The target is a LytTR-family transcriptional regulator from Salibacterium, possibly just one domain of it.

Target sequence: MKIHVEIDEELEKKEVLIRSNVWDEEVERLLSRLKEEERTYFAGMDGEKRHIFQPQDIIYLYTADKIVMAKTKEGTFQMKERLYELEEKLPPGRFVRLSKSVVANLDELKQFEASFHGSLCVYFRTGDKAYVSRKYVNRIKEKIHWKGKG

The starting design, a 64-residue minibinder: MDEKFELQGFKVHIYYRGKNLFIHFEDKKGNSATFEFKNFPPELIEDALFLALLVFKRELRKRQ

Here is the predicted structure of the unmutated complex.
């Protein structure tokens, strides 16, 4: 492993560049050590380029044509993990599974309404809309022993 | 509809203005938030209450 350090007095924030011919466990271990304060990070693809982000950067995760995508504040990236695997890595109480195809950041939900077909809908800060599946909401209710209003 | 009750230690006020449902939460420290659900039928109130409480609890954790 080569280590190169370049000092640039014009930089406002420190930068780390990891150059590798492959994304492997060694790259992941390096990232883990660099991100110790956050403990959790994600990698997504924009074509051939990898982008690294943290849970707070995620607006929502979704599945389109069996491909899992992350909508983030910096763009939309293809993920290698399945939606449930990503859900398990996310901080409890910050994200919620809204349906078979959507996991949402609770901090990014801005508006709520009923759809034409009687489903709960949410809108994100981006204006994007997601439908809320009663089946998936009920699974969460059962897990936490939700009793509701009575 | 206009109801007040307690849920998981929070004060809750559910009411309609026109077709829109409003759910107000208040904790014991006086933190509060009101959530609006547009064009909202009564059949969805339990789902709305659940989702709104998740969001309210998240907002409370951010304040700590």
């Amino acid at each position: 492993m080569k280590i190169h350090v370049e000092i640039d007095e014009e930089l406002e924030k420190k930068e780390v560049l990891i150059r590798s011919n492959v994304w492997d466990e060694e790259v992941e271990r390096l990232l883990s050590r660099l991100k110790e304060e956050e403990r959790t990070y994600f990698a997504g693809m924009d074509g051939e380029k990898r982008h690294i982000f943290q849970p707070q950067d995620i607006i929502y995760l979704y599945t389109a044509d069996k491909i899992v995508m992350a909508k983030t504040k910096e763009g939309t990236f293809q993920m290698k993990e399945r939606l449930y695997e990503l859900e398990e890595k996310l901080p409890p109480g910050r994200f919620v599974r809204l349906s078979k195809s959507v996991v949402a950041n609770l901090d990014e939900l801005k508006q709520f309404e009923a759809s034409f077909h009687g489903s709960l809908c949410v809108y994100f800060r981006t204006g994007d809309k997601a439908y809320v599946s009663r089946k998936y909401v009920n699974r969460i209710k059962e897990k936490i022993h939700w009793k509701g209003k009575g | 509809m206009d109801e007040k009750f307690e849920l998981q230690g929070f004060k809750v006020h559910i009411y309609y203005r026109g077709k829109n449902l409003f759910i107000h939460f208040e904790d014991k420290k006086g933190n509060s938030a009101t959530f609006e659900f547009k064009n909202f039928p009564p059949e969805l109130i339990e789902d709305a209450l659940f989702l709104a409480l998740l969001v309210f609890k998240r907002e409370l954790r951010k304040r700590q």

The site on the target spans strands bearing Phe112, Ala114 and Leu120, helices bearing Leu106, Asp107, Arg134, Val137 and Lys141, and a loop containing Trp146. All structures and binding outcomes here are computed rather than measured. Each change is made to the working design, the best one so far, and judged against it.

## Design 1: Leu53Asn

Leu53, in the binder's helix, rests against the target's Trp146. Does Leu53Asn leave binding intact?

Yes, and it is predicted to improve it. Asn53 still meets Trp146, as binder Gln8 now does too. Binder Lys57 and Arg61 reach target Glu25 and Arg29, while binder Phe50 loses target Ile144. A polar amide may suit this edge of the tryptophan, though the gain could arise elsewhere. The change is kept.

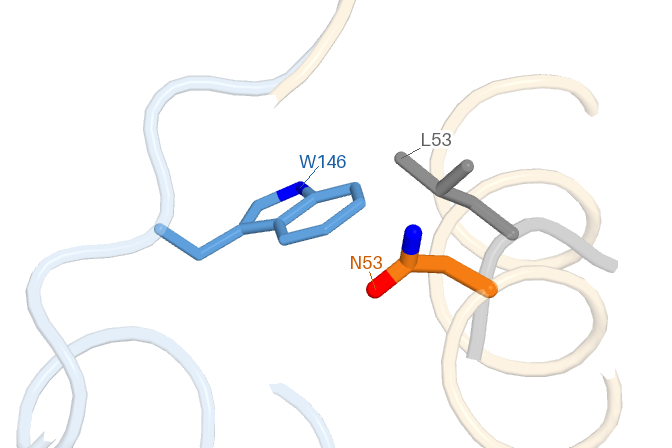
Leu53Asn beside target Trp146, with the old side chain gray, the new one orange and the target's residues blue. Here and below, any dashes link polar atoms that lie close in one sampled model; the description keeps to bonds found in a majority of the models.

## Design 2: Lys62Thr

Lys62, near the end of the binder's helix, forms a salt bridge with target Asp107. What is Lys62Thr likely to do to binding?

The model says it diminishes it. Threonine only grazes Asp107, and the contacts with target Glu25 and Arg29 vanish. A short, neutral side chain probably cannot replace lysine's reach and charge. Lys62 stays.

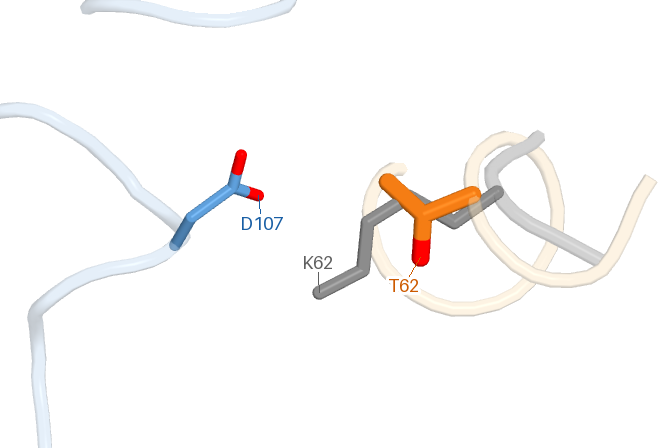
Lys62Thr with target Asp107.

## Design 3: Arg58Gln

Arg58, in the binder's helix, lies against target Arg94, Leu106 and Asp107, forming a salt bridge with the aspartate. Could Arg58Gln cost the binder some of its grip?

No, the predicted grip stays about the same. Glutamine keeps these neighbors and hydrogen-bonds to Asp107. Losing the salt bridge may be offset by relief from repulsion with Arg94. The working design retains Arg58.

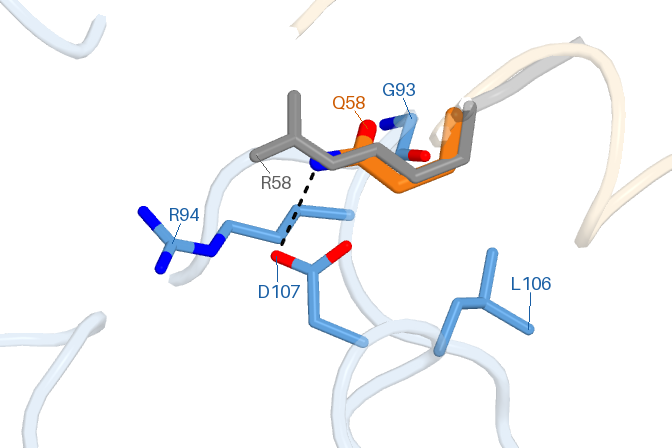
Arg58Gln among target Gly93, Arg94, Leu106 and Asp107.

## Design 4: Leu44Tyr

Leu44, early in the binder's helix, touches target Ser119. Does binding survive Leu44Tyr unharmed?

No, modelled binding is impaired. Tyrosine adds contacts with target Gly118 and Arg134, but binder Gln8 and Pro41 lose target Trp146 and Ala114, respectively. The larger ring may nudge the binder out of position. Leu44 remains.

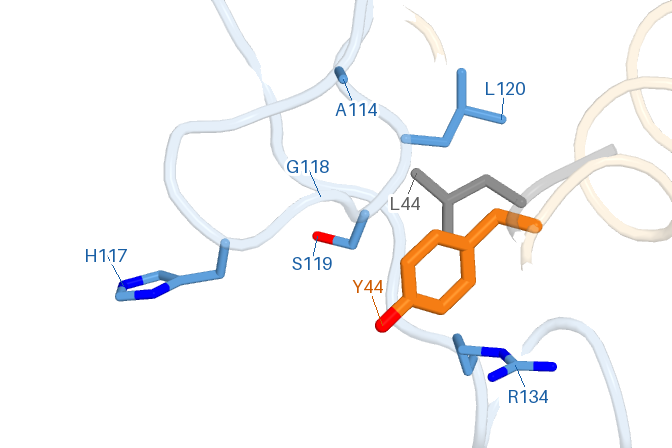
Leu44Tyr near target Ala114, Gly118, Ser119 and Arg134.

## Design 5: Leu49Asn

The binder's helical Leu49 leans on target Trp146 and Lys149. How is Leu49Asn likely to affect binding?

It is predicted to diminish it greatly. The model finds no reliable placement for the binder, so the new contacts are unknown. Although asparagine serves at position 53, this spot beside Trp146 seems to need a nonpolar surface. Leu49 stays.

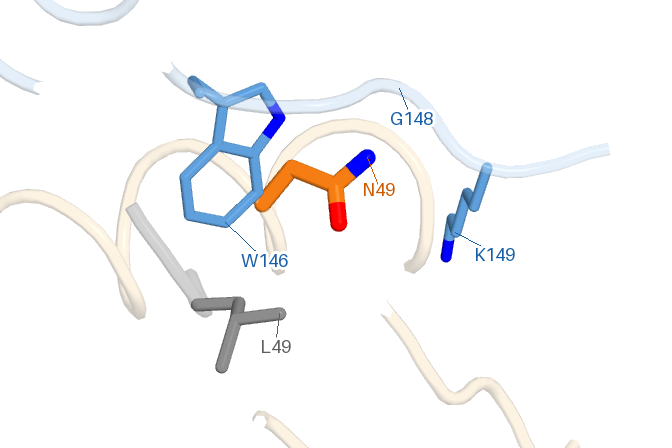
Leu49Asn with target Trp146, Gly148 and Lys149.

## Design 6: Leu51Phe

Leu51, in the binder's helix, sits against target Phe112 and Leu120. Could Leu51Phe loosen the binder's hold?

Yes, the computed hold loosens. The ring keeps Leu120 and reaches target Leu98, Val132 and Val137, but leaves Phe112. Binder Gln8, Pro41 and Leu54 also lose contacts. Phenylalanine is suitably hydrophobic, so its size or shape is the probable trouble. The change is dropped.

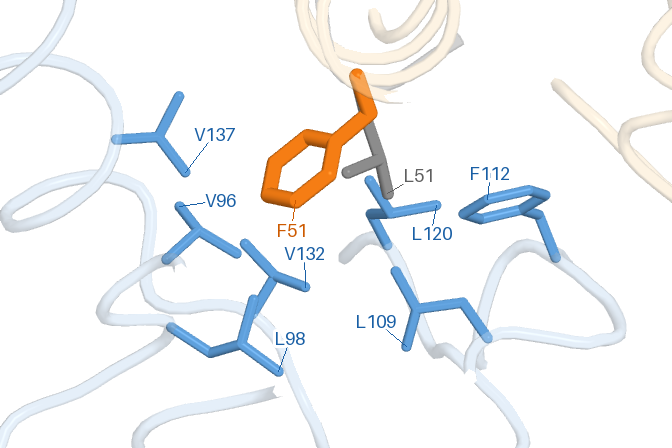
Leu51Phe among target Leu98, Phe112, Leu120, Val132 and Val137.

## Design 7: Glu36Arg and Asp47Tyr

Glu36, on a binder strand, just brushes target Phe112, while the binder's helical Asp47 forms salt bridges with target Arg134 and Lys141. Do Glu36Arg and Asp47Tyr leave binding intact?

No, they are predicted to impair it severely, and no dependable complex emerges. Removing an acid from a positively charged patch is a plausible cause, but neither change is tested alone. Both are discarded.

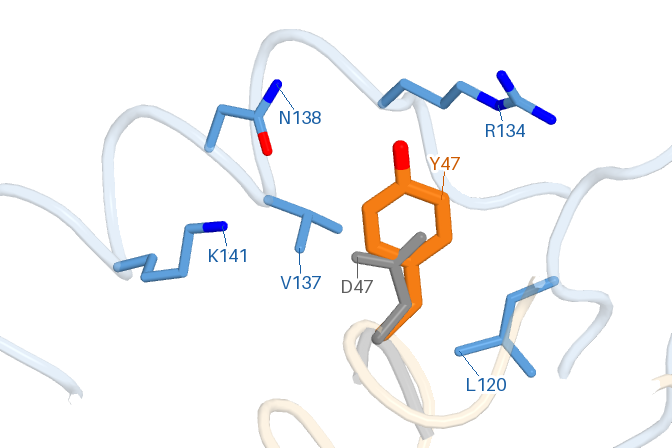
Asp47Tyr near target Arg134, Val137 and Lys141.

## Design 8: Phe50Ile

Phe50, in the binder's helix, contacts target Val137, Ile140, Lys141 and Trp146. What is Phe50Ile likely to do to binding?

It is expected to enhance it. Isoleucine keeps the same partners. Binder Glu46 takes over the salt bridge to Lys141 from binder Asp47, which settles against target Arg134 and Val137, while binder Glu46 and Leu49 let go of target Lys149. A smaller hydrophobic side chain may let the helix seat better. Ile50 joins the working design.

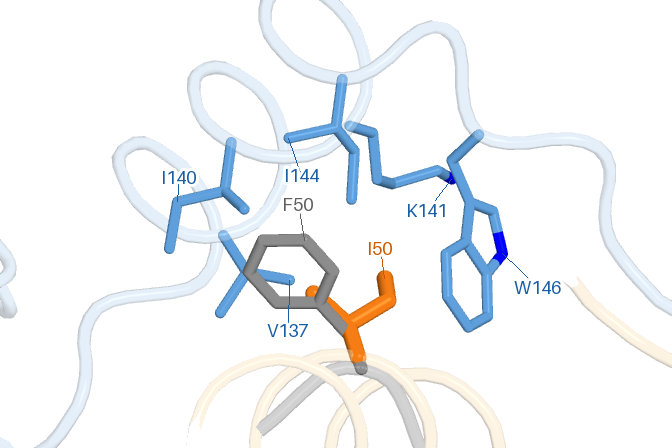
Phe50Ile among target Val137, Ile140, Lys141 and Trp146.

## Design 9: Glu46Lys and Ile50Thr

On the binder's helix, Glu46 pairs with target Lys141 and hydrogen-bonds to Trp146, while Ile50 touches both, along with target Val137 and Ile140. Could Glu46Lys with Ile50Thr cost the binder some grip?

Yes, the predicted grip loosens sharply. Lys46 hardly reaches Lys141 or Trp146, Thr50 loses Trp146, and the salt bridge from binder Glu3 to target Lys149 breaks. Charge repulsion and a hydroxyl in a greasy patch may both contribute, but their effects cannot be separated. Neither change is kept.

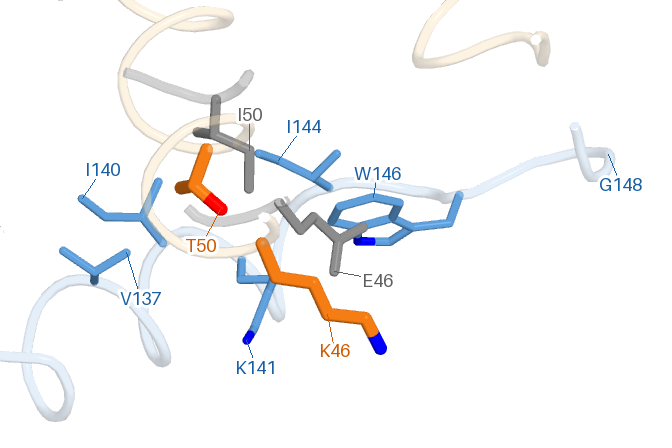
Glu46Lys and Ile50Thr with target Val137, Ile140, Lys141 and Trp146.

## Design 10: Ile50Val and Leu54Val

Binder Ile50 meets target Val137, Ile140, Lys141 and Trp146, and Leu54, a helical turn along, meets target Val96, Leu106 and Ile140. Do Ile50Val and Leu54Val preserve binding?

Yes, and modelled binding improves. Val50 keeps its partners, Val54 retains only Leu106, and binder Gln8 gains hydrogen bonds to the backbone of target Ile144 and Lys147. Trimming the helix face perhaps lets the Gln8 loop draw closer, though neither change can be credited alone. Both carry forward.

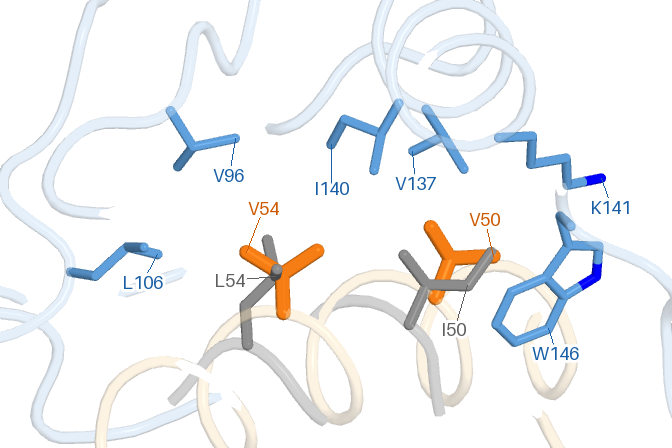
Ile50Val and Leu54Val with target Val96, Leu106, Val137, Ile140, Lys141 and Trp146.

## Design 11: Glu3Lys

Glu3, on the binder's first strand, makes a salt bridge with target Lys149. What effect is Glu3Lys likely to have on binding?

Essentially none is predicted, even though Lys3 now puts a positive charge near Lys149. These flexible side chains may be exposed enough for water to screen their charges. The working design keeps Glu3.

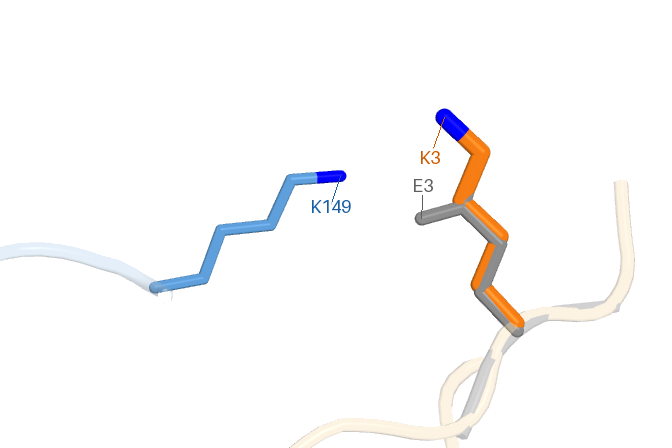
Glu3Lys beside target Lys149.

## Design 12: Phe40His

Phe40, in a binder loop, lies across target Glu113, Ala114 and Leu120. Could Phe40His weaken the binder's grip?

Yes, the modelled grip is far weaker. Histidine only skims Ala114 and Leu120. Its smaller, more polar ring probably covers this largely nonpolar surface poorly. Phe40 stays.

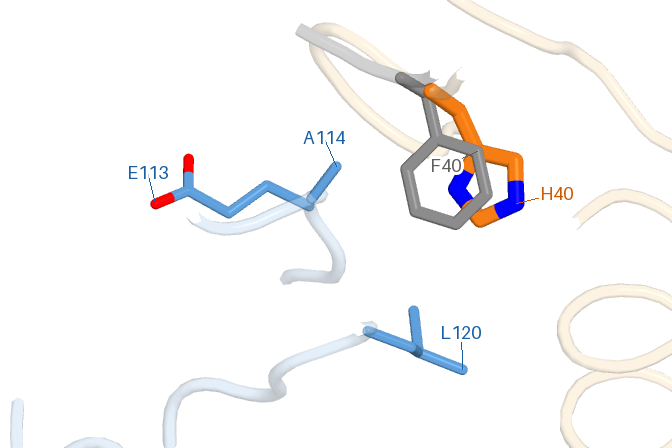
Phe40His with target Glu113, Ala114 and Leu120.

## Design 13: Leu51Asp

The binder's helical Leu51 still rests on target Phe112 and Leu120. Does Leu51Asp leave binding intact?

No, predicted binding suffers badly, and the binder cannot be placed with confidence. Burying a charge among hydrophobic residues is probably too costly. With phenylalanine also faring poorly, both size and polarity seem to matter here. Leu51 is retained.

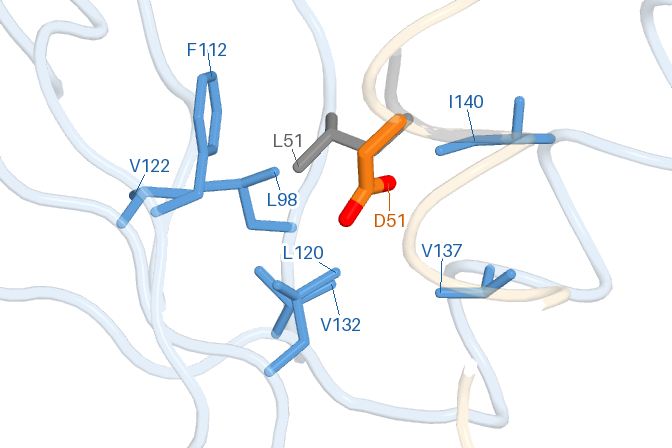
Leu51Asp, laid onto the earlier design's pose, among target Leu98, Phe112, Leu120 and Val137.

## Design 14: Phe37Val

Phe37, on the binder's fourth strand, presses against target Phe112 and Leu120. What is Phe37Val likely to do to binding?

It is expected to diminish it greatly. Valine touches target Phe112 and Glu113 but misses Leu120, and binder Phe40 loses Glu113. New contacts, including binder Phe35 with Phe112, do not make up the loss. Valine seems too short to fill the ring's space. Phe37 stays.

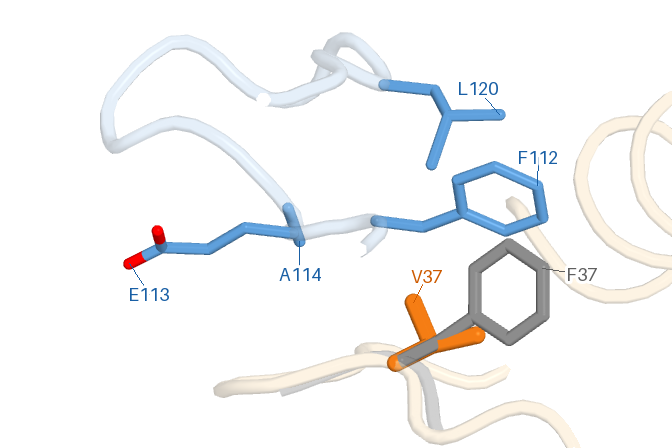
Phe37Val beside target Phe112, Glu113, Ala114 and Leu120.

## Design 15: Asn39Ile

Asn39, in a binder loop, makes only glancing contact with target Ala114. Could Asn39Ile cost the binder some of its hold?

Yes, the predicted hold loosens. Isoleucine likewise scarcely meets Ala114, and binder Lys38 loses target Glu113. These small differences do not clearly explain the result. The change is dropped.

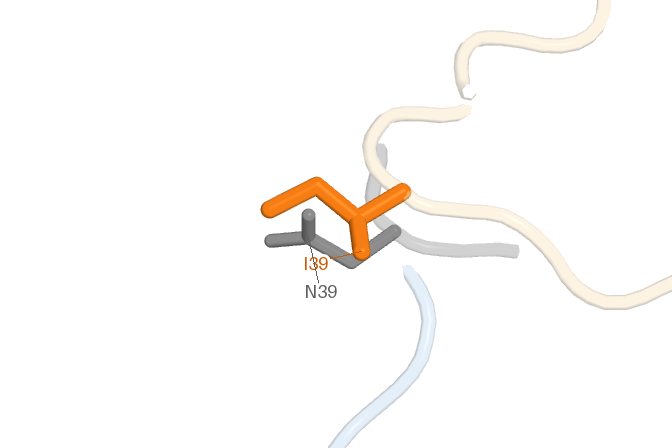
Asn39Ile, with no target residue close enough to be drawn.

## Design 16: Pro41Thr and Glu46Tyr

Pro41, in a binder loop, touches target Ala114, and the binder's helical Glu46 has a salt bridge to target Lys141 and a hydrogen bond to Trp146. Do Pro41Thr and Glu46Tyr leave binding intact?

No, computed binding is much worse, with no trustworthy arrangement of the complex. A floppier loop, the lost negative charge or both could be responsible. Neither change is adopted.

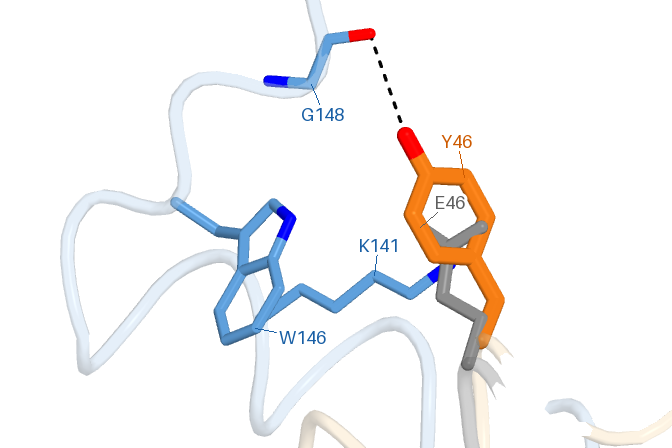
Glu46Tyr near target Lys141, Trp146 and Gly148.

## What this target wants from a binder

Design 10 is the best overall, carrying Phe50Val, Leu53Asn and Leu54Val relative to the start. It is predicted to bind far better than the starting design, and its interface is modelled with confidence.

Its sequence: MDEKFELQGFKVHIYYRGKNLFIHFEDKKGNSATFEFKNFPPELIEDALVLANVVFKRELRKRQ

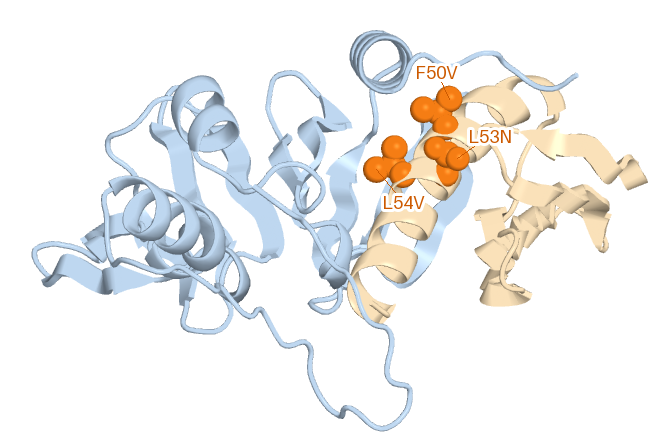
The whole final complex, with the target pale blue, the binder pale orange and the side chains that differ from the start as orange spheres.

The predictions favor a hydrophobic center with carefully sized side chains. Binder Phe37, Phe40 and Leu51 cover the target's strand surface around Phe112 and Leu120, while binder Lys38 pairs its backbone with that of target Phe112 and Ala114. Beside target Trp146, the favored binder residues are leucine at 49 and asparagine at 53. Position 50 does better with a nonpolar side chain smaller than phenylalanine, and best as valine together with valine at 54.

Around this center, the predictions favor lysine at binder position 62, facing target Asp107. They also appear to favor acids at 46 and 47, facing target Lys141 and Arg134, although that evidence comes from paired changes. Binder positions 3 and 58 tolerate the substitutions tried.

The predictions argue against shrinking binder Phe37, adding bulky rings at 44 or 51, placing isoleucine at 39, and putting polar or charged side chains at 40, 49 or 51.